# A minibinder on the β-sheet of a chorismate–pyruvate lyase family protein

The surface covered by the binder is built mostly from β-strands, with loops along its margin. It is rich in glutamate and aspartate, interspersed with basic and small hydroxyl-bearing side chains, and a tryptophan and a few other aromatic residues offer nonpolar footholds. It belongs to the target, a chorismate–pyruvate lyase family protein from Halomicrobium salinisoli. A minibinder of 76 residues meets it with strands and loops of its own.

Target sequence: MAEDSELRRLLTELQEVCDPPLSPAERILLTTDGTVTRALESLALAPVDVDIVRREVENSTLYRCVTLEPESSRPAITAKTEVDLDAVGGALERKLLSDHRGLGRLLYEGEFETRRDIREIDYQKEAPRFVSESRGPYLTRWYTISLDGEEFTSITEYFSRPELRDLCTRSRTQGQK

Starting binder sequence: MSELERRVRELFRRSRVAVAAGFIRIRDDIDEISIFILKNGKIKVTVFYDDYIISAELDDEEELIRFLEEYLEERR

Nothing here has been measured: every structure and every outcome is a computed prediction. Each trial makes one mutation in the parent sequence, meaning the best binder design up to that point, and is judged against that parent.

## Trial 1: Glu32Ala

Glu32Ala is predicted to impair binding. In the parent sequence, Glu32 on the binder's third strand forms a salt bridge with target Lys80 and a hydrogen bond with target Tyr158. Alanine's methyl group can make neither. The loss of polar contact is a plausible cause, although the variant cannot be placed reliably on the target, so its contacts are unknown. Glutamate stays.

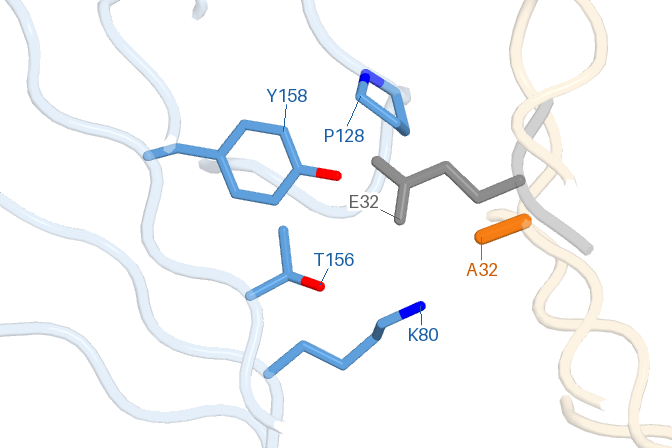
Glu32Ala, with the old side chain in gray, the new one in orange, and target Lys80, Pro128, Thr156 and Tyr158 in blue. In every panel, a dashed line is a polar contact in that particular model; a bond that most other predictions lack is treated as absent in the text.

## Trial 2: Ala20His

With Ala20His on the binder, predicted binding goes down relative to the parent sequence. Ala20 lies in the loop between the first two strands, resting against target Arg119 and Trp142. The histidine variant yields no dependable bound structure. Its imidazole ring may be too large for the space that the methyl group occupies, and the mutation is set aside.

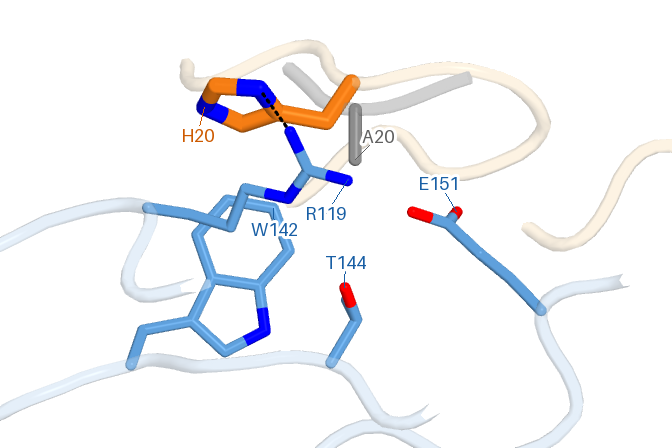
Ala20His beside target Arg119, Trp142, Thr144 and Glu151.

## Trial 3: Phe48Trp

By the model's reckoning, the Phe48Trp variant is a stronger binder than the parent sequence. Phe48, on the binder's fourth strand, lies against target Tyr63, Lys80, Glu82 and Phe130. Tryptophan keeps these neighbors and adds a hydrogen bond to Glu82. An indole offers both a broader face and an NH donor, which probably suits a site where aromatic rings adjoin a carboxylate. Trp48 is carried forward.

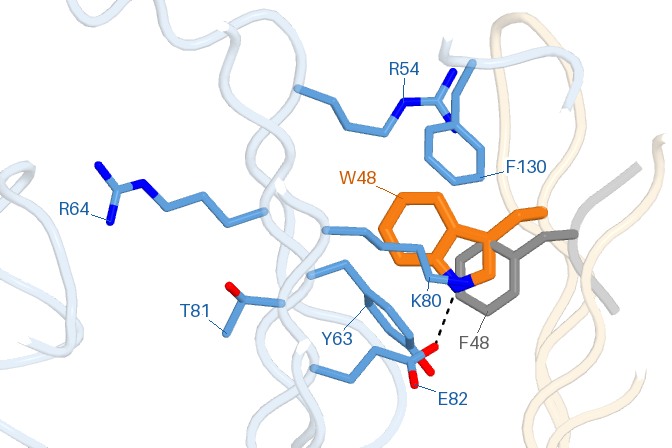
Phe48Trp among target residues including Tyr63, Lys80, Glu82 and Phe130.

## Trial 4: Glu57Asp

For Glu57Asp, the computed verdict on binding is unfavorable. Glu57, on the binder's fifth strand, only grazes target Asn59, whereas the shorter aspartate settles against it. Binder Phe36 also gains contact with target Glu82. The charge is unchanged and the added contacts do not explain the loss. Glu57 is retained.

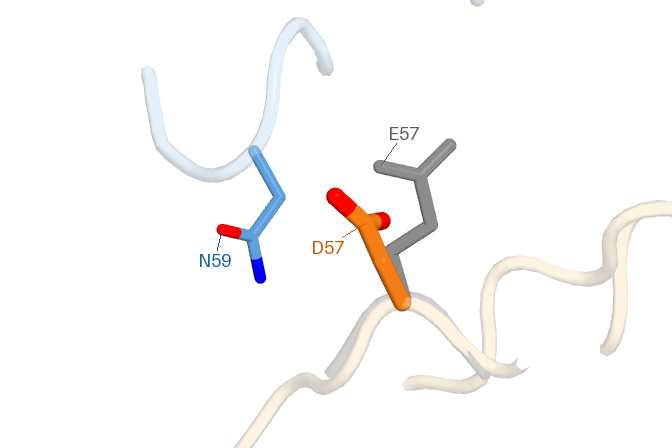
Glu57Asp next to target Asn59.

## Trial 5: Ser55Thr

Modelled against the target, variant Ser55Thr shows essentially no change in affinity. Ser55, also on the fifth strand, hydrogen-bonds to target Glu58 and Asn59. Threonine instead leans on Glu58 and bonds to target Tyr63. One set of contacts appears to replace another of similar worth, and the parent sequence keeps serine.

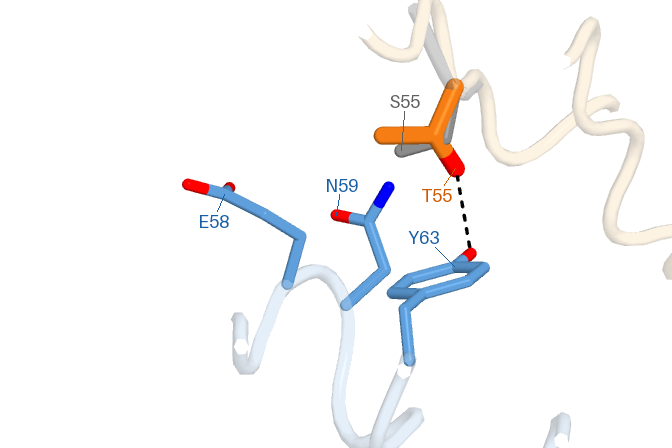
Ser55Thr with target Glu58, Asn59 and Tyr63.

## Trial 6: Asp31Met

Asp31Met seems, in the prediction, to hurt binding. Asp31, on the binder's third strand, forms a salt bridge with target Arg129; methionine gives this up and merely brushes target Pro128. Other contacts shift, with binder Arg27 gaining a salt bridge to target Glu120 and binder Gly22 losing its backbone hydrogen bond to target Glu151. The simplest reading is that a charge pair is lost with little nonpolar packing in return. Aspartate remains.

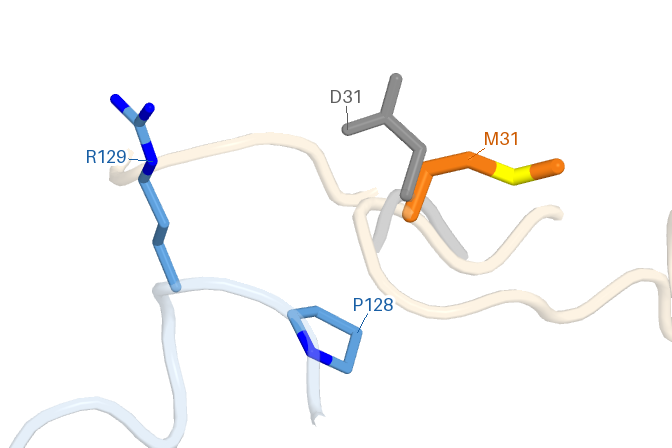
Asp31Met near target Pro128 and Arg129.

## Trial 7: Glu32Thr

Glu32Thr is expected to make little difference to binding. The glutamate's salt bridge to target Lys80 disappears, as do its hydrogen bond to target Tyr158 and its packing against target Pro128 and Phe130. Threonine, however, both touches Lys80 and hydrogen-bonds to it. Set beside the alanine result, this suggests that position 32 needs a polar partner for the lysine, though not necessarily a charged one. The parent sequence is unchanged.

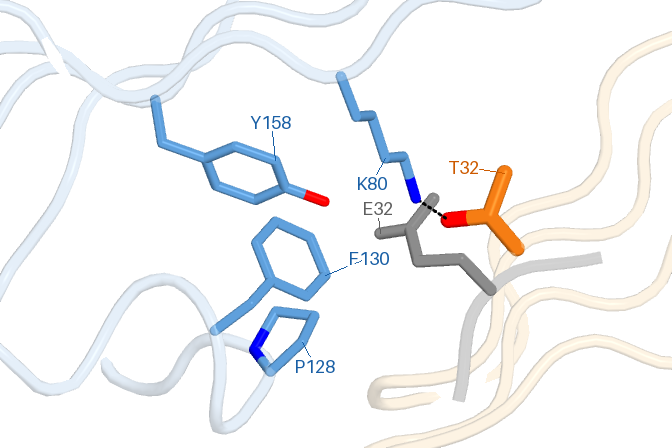
Glu32Thr with target Lys80, Pro128, Phe130 and Tyr158.

## Trial 8: Asp31Val

Placing Asp31Val on the binder lowers predicted binding. Like methionine, valine forfeits the salt bridge with target Arg129 and scarcely reaches target Pro128. Binder Arg27 again picks up target Glu120, evidently without making good the loss. Two nonpolar side chains of different shape now give the same outcome, which points to the charge pair as the useful feature. Asp31 stays.

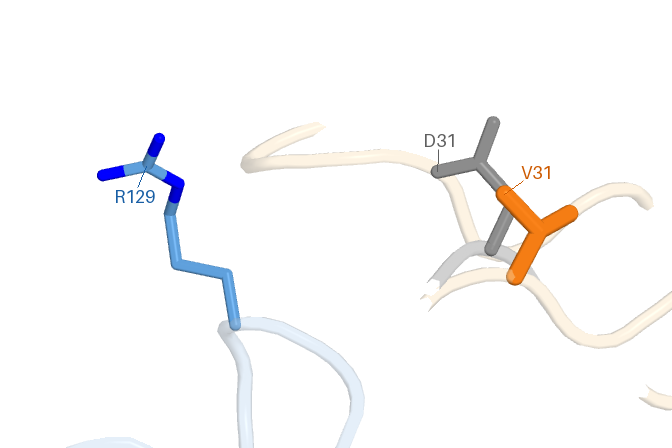
Asp31Val beside target Arg129.

## Trial 9: Lys44Leu

The model rates the Lys44Leu variant about as good a binder as the parent sequence. Lys44, on the fourth strand, forms a salt bridge with target Asp84 and hydrogen bonds with target Thr61 and the backbone of target Asn59 and Ser60. Leucine simply rests on Asn59 and Thr61, while binder Phe36 moves its contacts from target Asp84 to Glu82 and Ser154. Lysine's polar bonds may do little more than repay the cost of taking its charge out of water. The mutation is not adopted.

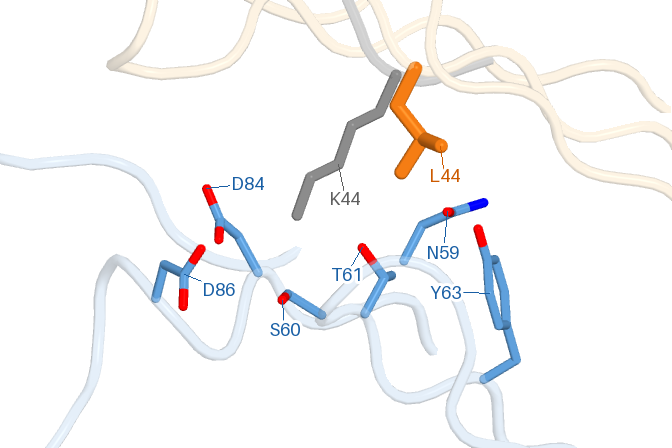
Lys44Leu among target Asn59, Ser60, Thr61, Tyr63, Asp84 and Asp86.

## Trial 10: Arg25Tyr

The predicted effect of Arg25Tyr on binding is favorable. Arg25, on the binder's second strand, lies against target Trp142 and hydrogen-bonds to target Thr156, but its positive charge sits close to that of target Lys80. Tyrosine keeps the tryptophan contact and sheds both the hydrogen bond and the charge. Relief of repulsion, perhaps helped by packing between the rings, seems to outweigh the lost bond. Tyr25 joins Trp48 in the parent sequence.

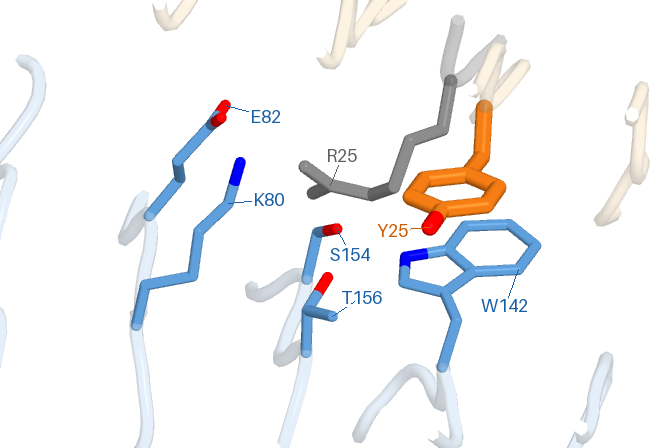
Arg25Tyr with target Lys80, Glu82, Trp142, Ser154 and Thr156.

## Trial 11: Ala18His

Variant Ala18His shows a large loss in computed affinity. Ala18, on the binder's first strand, touches target Trp142, and histidine reaches target Glu120 as well. Contacts change across the interface: binder Tyr25 gains a hydrogen bond to target Thr156, for example, while binder Gly22 loses its bond to target Glu151 and binder Arg27 no longer lies against target Gln124. The bulky ring probably disturbs a close fit between the proteins. Alanine is kept.

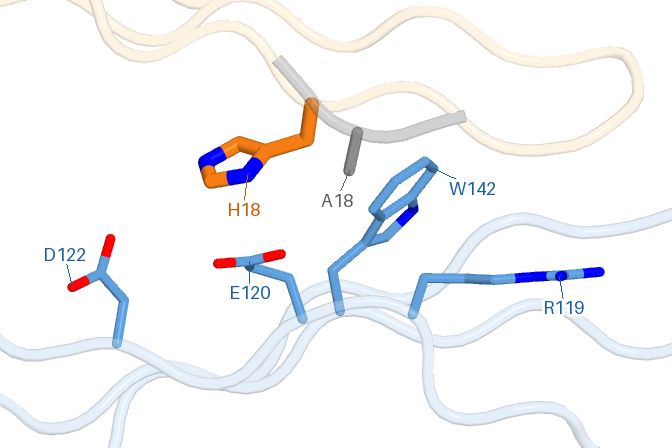
Ala18His with target Arg119, Glu120, Asp122 and Trp142.

## Trial 12: Phe23Leu

Phe23Leu seems not to matter for predicted binding. Phe23, on the second strand, spans target Trp142, Thr144, Glu151, Thr153 and Ser154; leucine reaches only Trp142 and Ser154. New contacts elsewhere may compensate, since binder Phe36 now meets target Glu82 and Thr153, and binder Lys44 pairs with target Asp86. The parent sequence stands.

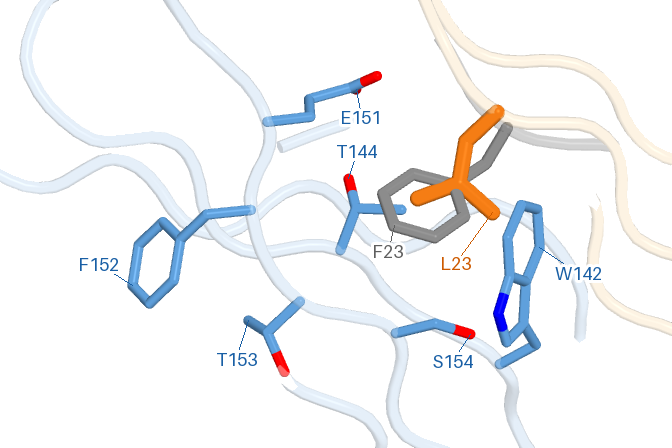
Phe23Leu against target Trp142, Thr144 and Glu151 through Ser154.

## Trial 13: Phe23Tyr

Phe23Tyr is predicted to improve binding. Tyrosine covers the same target residues as phenylalanine, and the only added contact is elsewhere, between binder Glu32 and target Lys80. A hydroxyl group may be welcome in a patch lined with threonine, serine and glutamate, but the contacts offer no clear explanation. Tyr23 is carried forward.

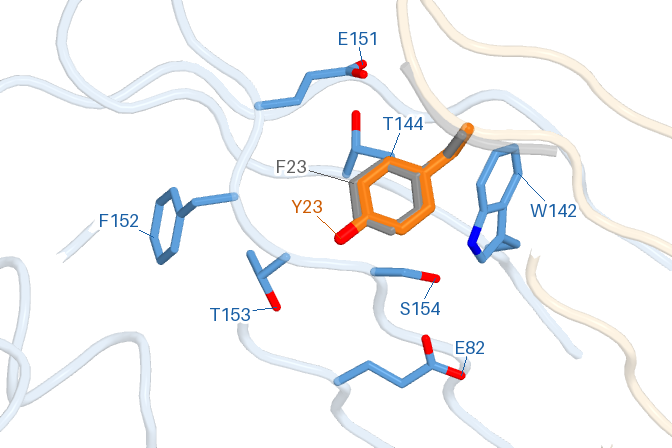
Phe23Tyr with target Glu82, Trp142, Thr144 and Glu151 through Ser154.

## Trial 14: Tyr23Asn

With Tyr23Asn on the binder, predicted binding falls far below that of the parent sequence. The ring that spans target Trp142, Thr144, Glu151, Thr153 and Ser154 is removed, and no trustworthy arrangement of the complex emerges. Because leucine is tolerated here, aromaticity itself is unlikely to be the requirement. More probably the site needs nonpolar bulk, which asparagine lacks. Tyrosine stays.

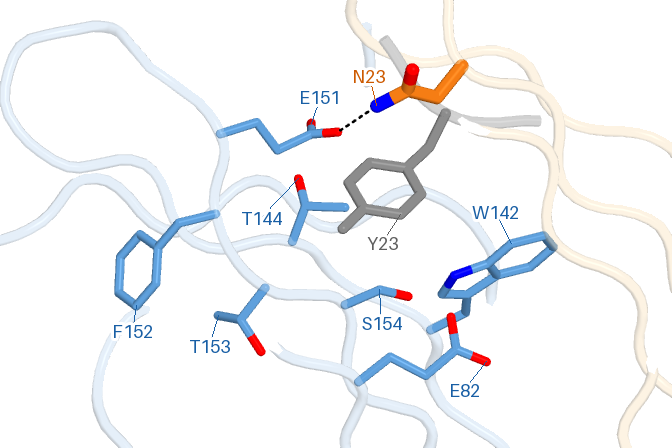
Tyr23Asn with target Glu82, Trp142, Thr144 and Glu151 through Ser154.

## Trial 15: Ala20Ser

As modelled, the Ala20Ser variant binds more strongly than the parent sequence. Alanine's contact with target Arg119 gives way to a hydrogen bond between serine and target Glu151. Among other shifts, binder Tyr23 gains a hydrogen bond to the backbone of target Thr153, while binder Glu32 comes near the like charge of target Glu82. Serine seems to supply a donor small enough for a loop position where histidine is disfavored. Ser20 is adopted.

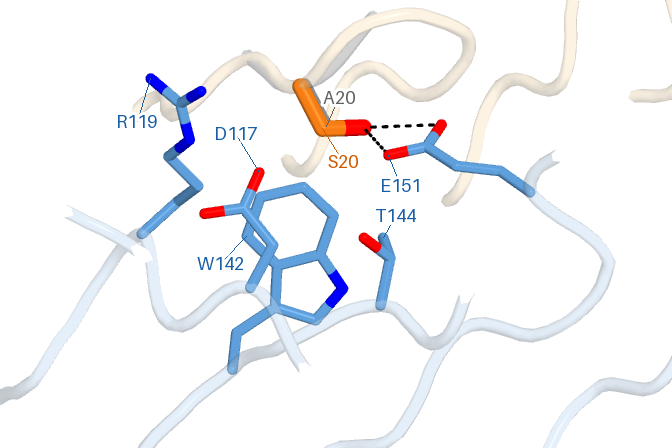
Ala20Ser beside target Asp117, Arg119, Trp142, Thr144 and Glu151.

## The resulting design

The best design overall is Ala20Ser+Phe23Tyr+Arg25Tyr+Phe48Trp. It is predicted to bind far better than the starting design, and its interface is modelled with confidence.

Final binder sequence: MSELERRVRELFRRSRVAVSAGYIYIRDDIDEISIFILKNGKIKVTVWYDDYIISAELDDEEELIRFLEEYLEERR

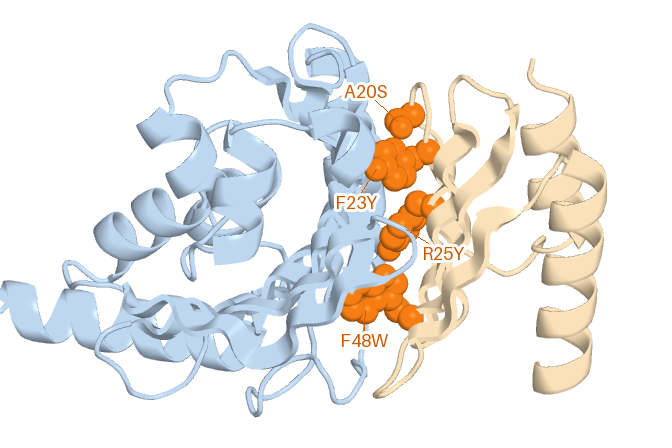
The whole final complex, with the target in pale blue, the binder in pale orange, and the side chains changed by Ala20Ser+Phe23Tyr+Arg25Tyr+Phe48Trp as orange spheres.

## What this target wants from a binder

The predictions favor an interface built on two patches. Around target Trp142, they prefer tyrosine at binder positions 23 and 25, with small residues nearby: alanine at 18 and, at 20, a serine that bonds to target Glu151. Around target Tyr63, Lys80 and Glu82, they prefer tryptophan at binder position 48, combining broad packing with a hydrogen bond.

Charges appear to differ in value. Binder position 31 favors an aspartate, seen pairing with target Arg129, and position 32 a glutamate or threonine able to engage target Lys80. Position 44 accepts leucine in place of lysine and position 55 either serine or threonine, whereas position 57 prefers glutamate to aspartate for reasons that remain unclear.

The features to avoid in the binder, on these predictions, are histidine-sized bulk at 18 or 20, a small polar residue such as asparagine at 23, nonpolar replacements at 31 or 32, and a positive charge at 25, close to target Lys80.